# A nanobody against the strand surface of LptE

The starting design was a nanobody that lay with its three CDR loops against strands of the LPS assembly lipoprotein LptE from Nisaea. All structures and effects on binding described here were computed, not measured. Residues are numbered sequentially along each chain, not by an antibody scheme.

Target: MIKISPIPDRAGQLLRNSLRDKLTPRGVPSQPRYRLDIGLNETRTNLVILKDATSTYSKLRMVATFALVDLQTGKPVQRGQSESTTTFNRVDSDFADLAAEKDARRRAADEISEDIRLRLGLYFNRLRGT

Starting nanobody: QVKLQESGGGLVQPGGSLRLSCASSVPISSILIMGWYRQAPGKQRELVAGIFISGYTFYADSVKGRFTISRDDAKNTVFLQMNSLTTEDTAVYYCNAELFESGVEYNYWGQGTQVTVSS

Computed backbone of the complex, before any changes:
Amino acid sequence: MIKISPIPDRAGQLLRNSLRDKLTPRGVPSQPRYRLDIGLNETRTNLVILKDATSTYSKLRMVATFALVDLQTGKPVQRGQSESTTTFNRVDSDFADLAAEKDARRRAADEISEDIRLRLGLYFNRLRGT
Amino acid sequence: QVKLQESGGGLVQPGGSLRLSCASSVPISSILIMGWYRQAPGKQRELVAGIFISGYTFYADSVKGRFTISRDDAKNTVFLQMNSLTTEDTAVYYCNAELFESGVEYNYWGQGTQVTVSS
């Protein structure tokens, strides 16, 4: 029923995959009724607490901006923005830092995709109740 | 506040071409919908073309096949390529952005650029 637009970059792929799992668990529809147009912006803030130079952390803020478009009319029927901020500790290992950042990004994408699923669910329920 | 600056308008003969630009003070990769509207004297402002954050585009029937909207995220700019112009395209062209600030949806408008198609 819903086709999800491509979302650039690795973070976008994580979000799109999480959305597919929640919204289209049986695969991409051959004749979708709706298109989810979505863009993702990511901001990383490095915060340094210099007690011993090994105690640092980063914030990862992910913001998804979306429209649900009715493909029959070509018009947006829902608009929204969903945001998640996660943190991860940085340590003396480049591998561990990359793994921690990847985990934070995955957690943020899962939070955003669940929020979008709930909002779209509310919209579809309203259509049935009218 | 978001500022939109149009440019590229002017006087052109029928059958001619113009390219309009709309520069944004904020990253257009964060803007849900950008678009072009026009208003001819004595008429209501009407949609011409738009582009979603996903890159998907849409057009008014009167301009399909003649106009092309595009974006350049690195320049924070949206373009409208206008070909095969007729006198019916004479109007002030406005850039519009639909975006969210702190979860609230806003619409921003540029000041407009005049397009005049005449012999």
């Amino acid at each position: 029923m819903i086709k999800i637009s491509p979302i650039p970059d690795r973070a976008g792929q994580l979000l799109r995959n999480s959305l597919r799992d929640k919204l289209t668990p049986r695969g991409v529809p051959s004749q979708p009724r709706y298109r989810l147009d979505i863009g993702l912006n990511e901001t990383r803030t490095n915060l340094v607490i210099l007690k011993d130079a090994t105690s640092t952390y980063s914030k990862l803020r992910m913001v998804a901006t979306f429209a649900l478009v009715d493909l029959q009319t070509g018009k947006p029927v829902q608009r929204g923005q969903s945001e998640s901020t996660t943190t991860f500790n940085r340590v003396d290992s480049d591998f561990a830092d990359l793994a921690a950042e990847k985990d934070a990004r995955r957690r943020a994408a899962d939070e955003i995709s669940e929020d979008i699923r709930l909002r779209l669910g509310l919209y579809f329920n309203r259509l049935r109740g009218t | 506040q978001v500022k939109l600056q149009e440019s590229g308008g002017g006087l052109v003969q029928p059958g001619g071409s113009l390219r309009l630009s709309c520069a944004s003070s904020v990253p257009i990769s964060s803007i849900l919908i950008m678009g072009w509207y026009r208003q001819a004297p004595g008429k209501q402002r009407e949609l011409v073309a738009g582009i979603f954050i996903s890159g998907y585009t849409f057009y008014a029937d009167s301009v399909k096949g003649r106009f092309t909207i595009s974006r350049d995220d690195a320049k924070n700019t949206v373009f409208l390529q206008m070909n095969s112009l007729t006198t019916e395209d004479t109007a002030v062209y406005y850039c519009n952005a639909e975006l969210f600030e702190s979860g609230v949806e806003y619409n921003y408008w540029g000041q407009g650029t005049q397009v005049t198609v005449s012999s």

In CDR1, Leu32 rested against target Thr65, Phe66, Ala67 and Arg79. In CDR2, Phe52 covered target Asp37, Ala67, Val69 and Pro76, while Ile53 met target Ile38, Gly39 and Thr65. The binder's Ser54 hydrogen-bonded to target Asp37, and its Tyr56 leaned on target Arg35. In CDR3, Phe100 spanned target Thr65, Arg79, Gly80 and Gln81, and Glu98 and Glu105 formed salt bridges with that same arginine.

Each step made replacements in the baseline, the best nanobody up to that point, and was compared with it.

## CDR1 and CDR2 around target Asp37 and Ala67

Step 1 changed Phe52 to His and Tyr56 to Asn, and the calculation strongly disfavored the pair. No reliable complex emerged. Both positions had offered the target a large aromatic surface, and shrinking them together may have removed too much packing.

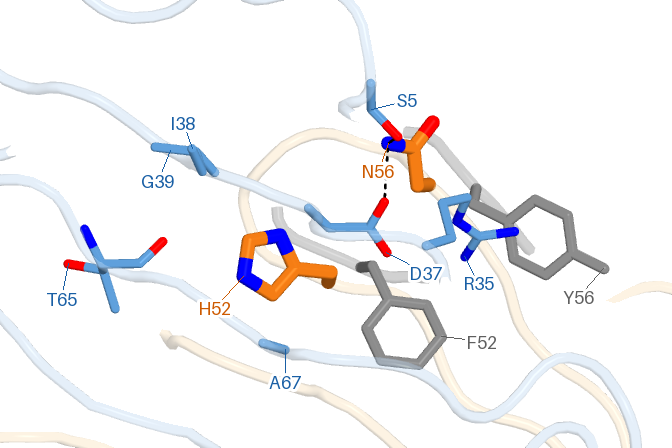
Phe52 to His and Tyr56 to Asn near target Arg35, Asp37 and Ala67, with old side chains gray, new ones orange and target residues blue. The close-ups each come from a single predicted structure, whose polar contacts are dashed; the discussion ignores those that don't recur across predictions.

In step 2, Tyr56 to Ser weakened the modelled interaction. Serine hydrogen-bonded to target Arg35, and the backbone of binder Gly103 gained a bond to target Gln81. These apparently did not repay the loss of the ring's contact with Arg35.

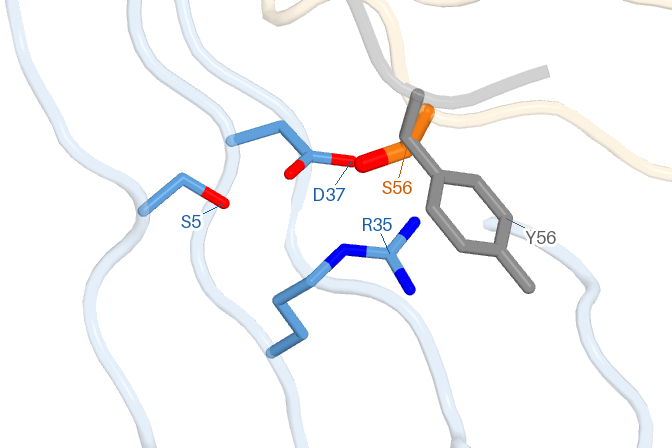
Tyr56 to Ser beside target Ser5, Arg35 and Asp37.

Step 3 combined Ser30 to Ala with Leu32 to Met and was much less likely to bind, by the model. Its placement was uncertain. Ser30 had only grazed target Asn41 and Thr65, so the more extensively packed Leu32 was the likelier source of the loss.

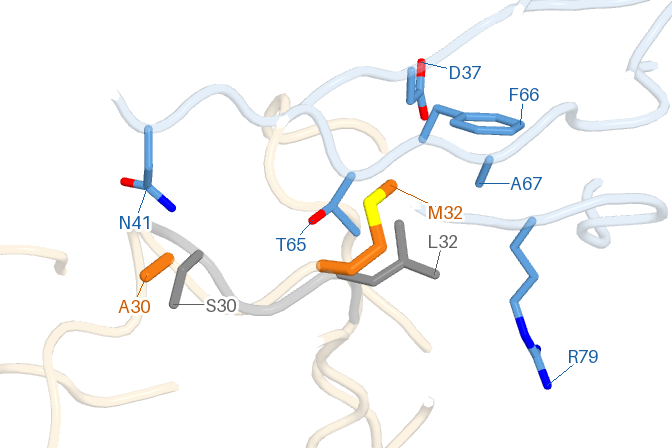
Leu32 to Met and Ser30 to Ala near target Asn41, Thr65, Phe66, Ala67 and Arg79.

Step 4, Ile33 to Thr with Phe52 to Met, was computed to be very unfavorable. The model could not settle on an arrangement. Ile33 had brushed target Pro76 and Arg79, and Phe52 had covered a broader patch, but their effects could not be separated.

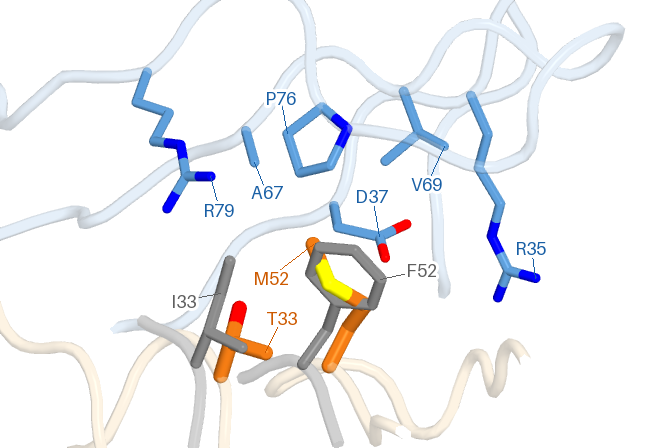
Phe52 to Met and Ile33 to Thr near target Asp37, Ala67, Val69, Pro76 and Arg79.

With Ser29 to Ala, Leu32 to Asp and Ser54 to Met in step 5, the modelled interaction became far weaker. No dependable structure resulted. Ser29 had scarcely met target Asn41, so more plausible costs were a charge on Leu32's largely nonpolar site and the loss of the hydroxyl that bonded to target Asp37.

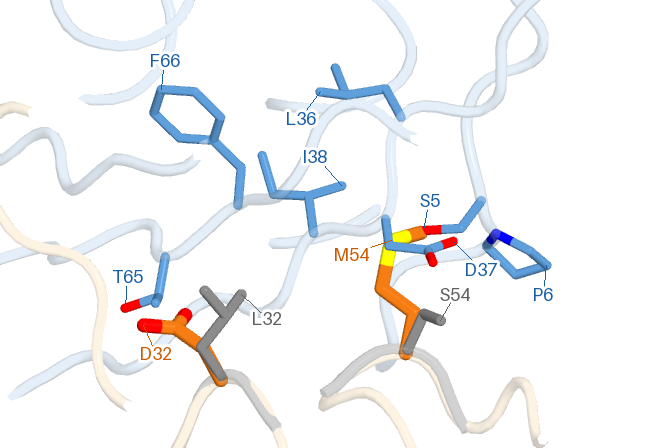
Leu32 to Asp and Ser54 to Met, laid onto the earlier design's pose, near target Asp37, Ile38, Thr65 and Phe66.

## CDR2 and CDR3, from target Arg35 to Gln81

Step 6 paired Tyr56 to Asn with Glu105 to Gln, and the calculation favored it. Asparagine kept contact with target Arg35 and added hydrogen bonds to target Ser5 and Asp37. Gln105 gave up the salt bridge to target Arg79. Elsewhere, binder Ile33 settled against target Pro76, Gly103 bonded to target Gln81, and Ile53 left target Thr65.

An amide can both donate and accept hydrogen bonds, which plausibly suited the polar site around Asn56, although neither replacement was tested alone. Both entered the baseline, suggesting that step 1 had suffered from His52 or from that particular pairing.

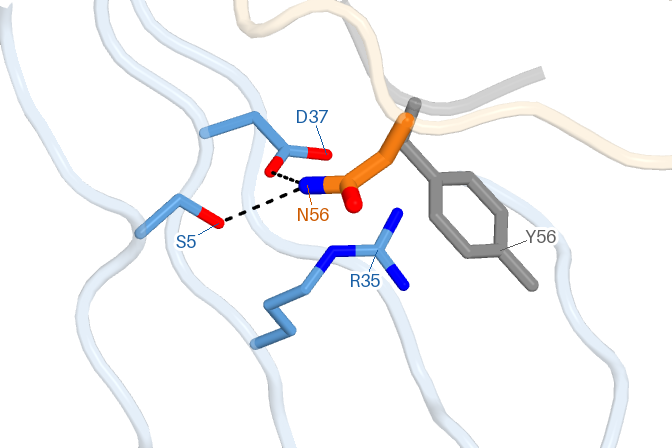
Tyr56 to Asn among target Ser5, Arg35 and Asp37.

Step 7 made Leu32 to Ile, Phe100 to Leu and Gly103 to Pro, a set computed to be highly unfavorable. Ile32 lost target Phe66, and Leu100 lost target Thr65 while gaining a backbone bond to target Gln81. Proline, which has no backbone NH, did not keep Gly103's bond to Gln81. Binder Phe52 also left target Ala67. New contacts from Ile53 to target Thr65 and Gln105 to target Arg79 apparently could not compensate.

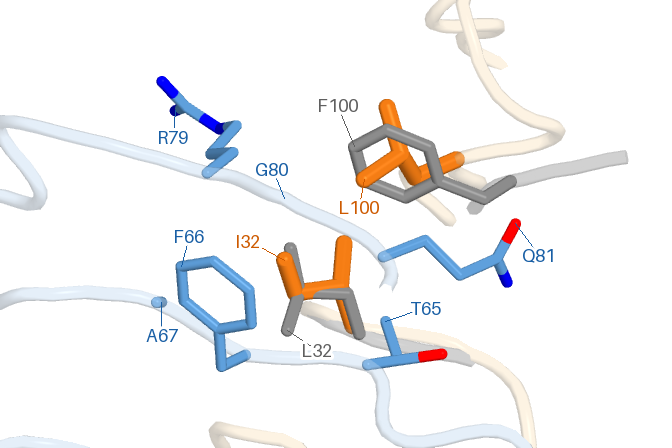
Leu32 to Ile and Phe100 to Leu against target Thr65, Phe66, Ala67, Arg79, Gly80 and Gln81.

In step 8, Leu32 to Tyr and Asn56 to Thr made binding far less likely in the model. The complex was poorly defined. Tyrosine may have crowded the site at target Phe66 and Ala67, and threonine may have been too short to bond as asparagine had.

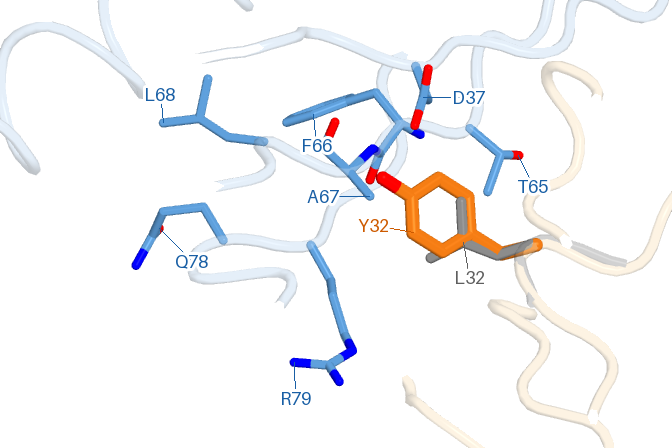
Leu32 to Tyr, laid onto the earlier design's pose, near target Thr65, Phe66, Ala67 and Arg79.

Asn56 to Leu, alone in step 9, greatly weakened the modelled interaction. Leucine still touched target Arg35, but the bonds to target Ser5 and Asp37 disappeared, as did binder Phe52's contact with Asp37. Since the two side chains are similar in size, this pointed to the amide's hydrogen bonding as the useful property.

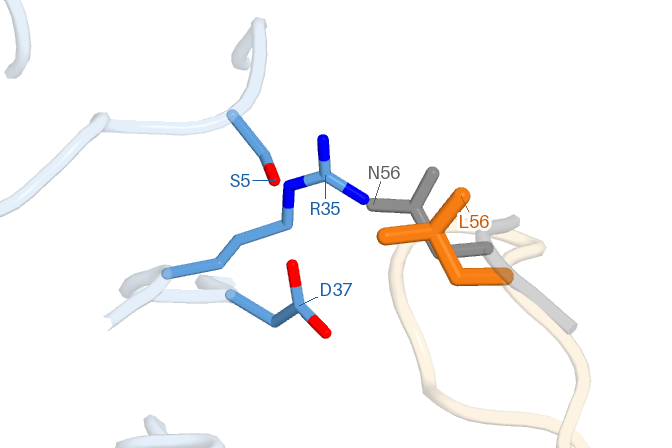
Asn56 to Leu beside target Ser5, Arg35 and Asp37.

Step 10 brought Ile53 to Arg, Phe100 to Leu and Gln105 to Arg, and was heavily disfavored by the calculation. No trustworthy pose remained. Possible causes included a long, charged side chain at target Ile38 and Gly39, the missing ring over target Gly80, and repulsion between binder Arg105 and target Arg79.

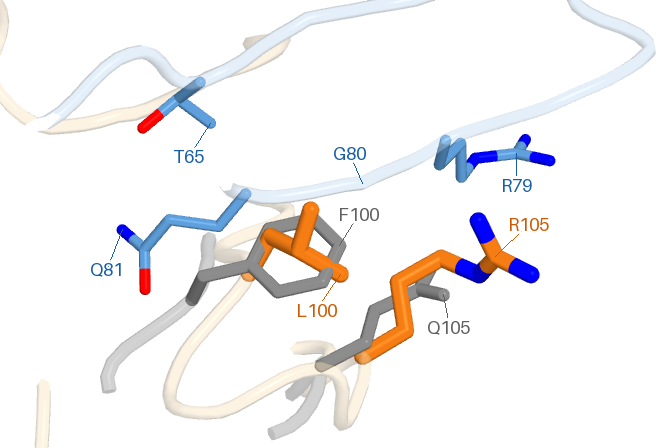
Phe100 to Leu and Gln105 to Arg, laid onto the earlier design's pose, near target Thr65, Arg79, Gly80 and Gln81.

## Target Gly74 to Pro76 and the neighboring strands

In step 11, Phe58 to Tyr strengthened the modelled interaction. Phenylalanine had only skimmed target Gly74, whereas tyrosine lay against both Gly74 and Lys75. No new hydrogen bond appeared, so the hydroxyl probably helped by extending the ring's reach. Tyr58 joined the baseline.

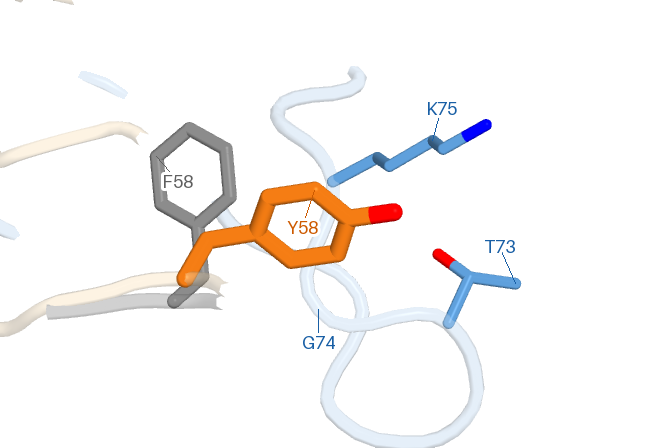
Phe58 to Tyr beside target Thr73, Gly74 and Lys75.

Step 12 combined Leu32 to Tyr, Ile33 to Met and Phe100 to His, and was computed to be much less favorable. The nanobody could not be placed with confidence. The original side chains had formed a nonpolar surface across target Thr65, Pro76 and Arg79, which the new shapes and added polarity may have disrupted.

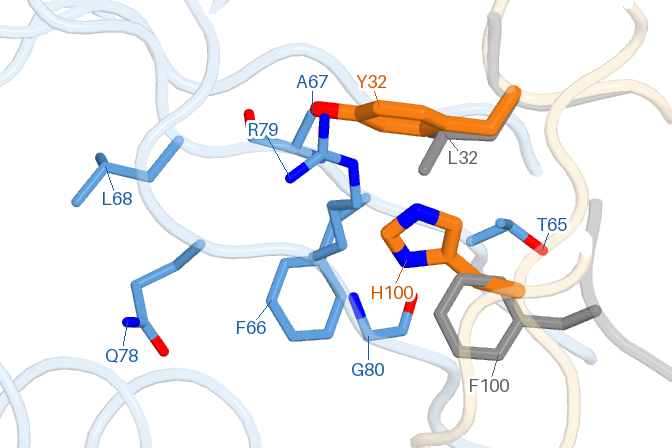
Leu32 to Tyr and Phe100 to His, laid onto the earlier design's pose, near target Thr65, Phe66, Ala67, Arg79 and Gly80.

Step 13, Ile53 to Met with Ser54 to Gly, left the design far less likely to bind, by the model. Methionine kept target Gly39 but lost Ile38, and glycine lost the bond to target Asp37. The nanobody shifted, pulling Leu32 off target Phe66 and Ala67, and Phe52 off target Val69. Despite fresh contacts from binder Phe52, Asn56 and Tyr58, the original pair seemed to position the loops better.

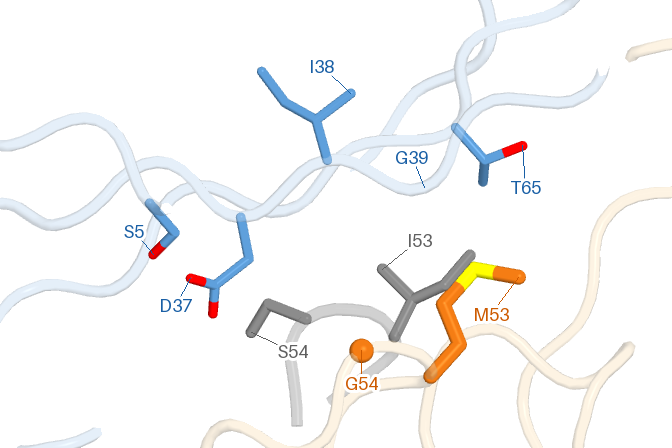
Ile53 to Met and Ser54 to Gly near target Asp37, Ile38 and Gly39.

Step 14 made Ser30 to Gly, Phe52 to Thr and Leu99 to Val, and was computed to be favorable. Threonine gave up the ring's contacts with target Ala67, Val69 and Pro76 but hydrogen-bonded to target Asp37. Binder Ser54 switched its bond from Asp37 to the backbone of target Ile38. Tyr58 reached target Pro76, and framework Leu47 met target Lys75.

A small hydroxyl side chain may have let CDR2 settle more closely. Binder positions 30 and 99 had no steady target contact before or after, but indirect effects could not be excluded. All three replacements were carried forward.

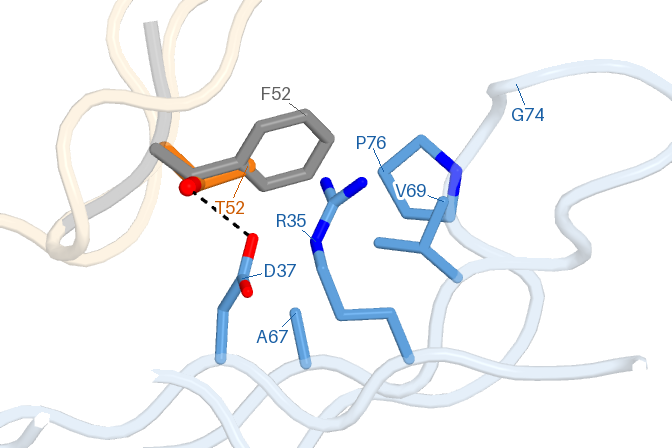
Phe52 to Thr near target Asp37, Ala67, Val69 and Pro76.

In step 15, Asn56 to Ile and Tyr58 to Glu were strongly disfavored by the calculation. The model found no convincing complex. Isoleucine could not supply the side-chain bonds to target Ser5 and Asp37, and glutamate lacked the ring that had covered target Gly74 to Pro76.

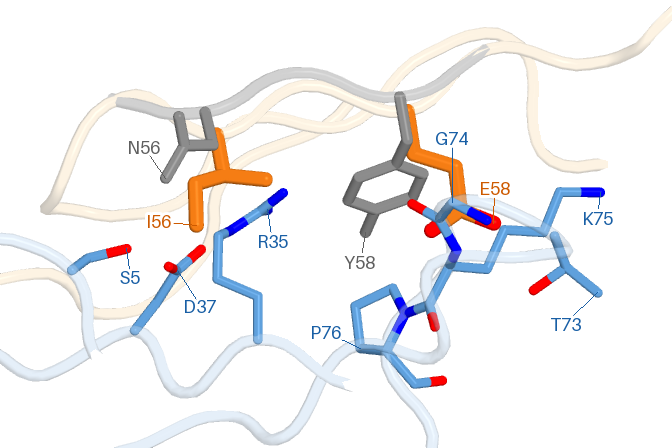
Asn56 to Ile and Tyr58 to Glu, laid onto the earlier design's pose, near target Ser5, Arg35, Asp37, Gly74, Lys75 and Pro76.

## The whole interface

The best design came from step 14. It had a confidently modelled interface and was predicted to be far more likely to bind than the start, from which it differed by Gly30, Thr52, Asn56, Tyr58, Val99 and Gln105.

Final nanobody: QVKLQESGGGLVQPGGSLRLSCASSVPISGILIMGWYRQAPGKQRELVAGITISGNTYYADSVKGRFTISRDDAKNTVFLQMNSLTTEDTAVYYCNAEVFESGVQYNYWGQGTQVTVSS

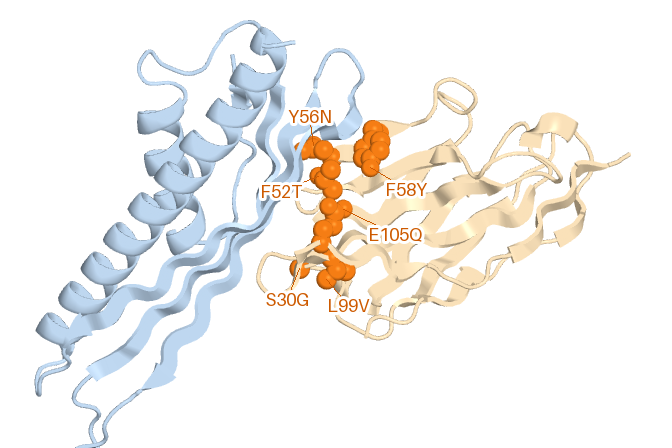
The whole final complex, with the target pale blue, the binder pale orange and side chains that differ from the start as orange spheres.

Around target Asp37, the predictions favored compact, neutral hydrogen-bonding side chains: binder Thr52, Ser54 and Asn56, with Ile53 against target Ile38 and Gly39. At binder position 56, leucine was much worse than asparagine, and serine fell short of tyrosine, so neither size nor polarity alone sufficed. Along target Gly74 to Pro76, the model preferred Tyr58, supported by Leu47 and Ile33.

Across target Thr65 to Ala67 and Arg79 to Gln81, the favored designs kept nonpolar Leu32 and aromatic Phe100. Glu98 retained its salt bridge to target Arg79, while Glu105's proved dispensable, and the backbones of binder Ser102 and Gly103 bonded to target Gln81. The predictions argued against replacing Leu32, Ile53, Ser54 or Phe100, or introducing Pro103 or Arg105, although each of those warnings rested on combined replacements.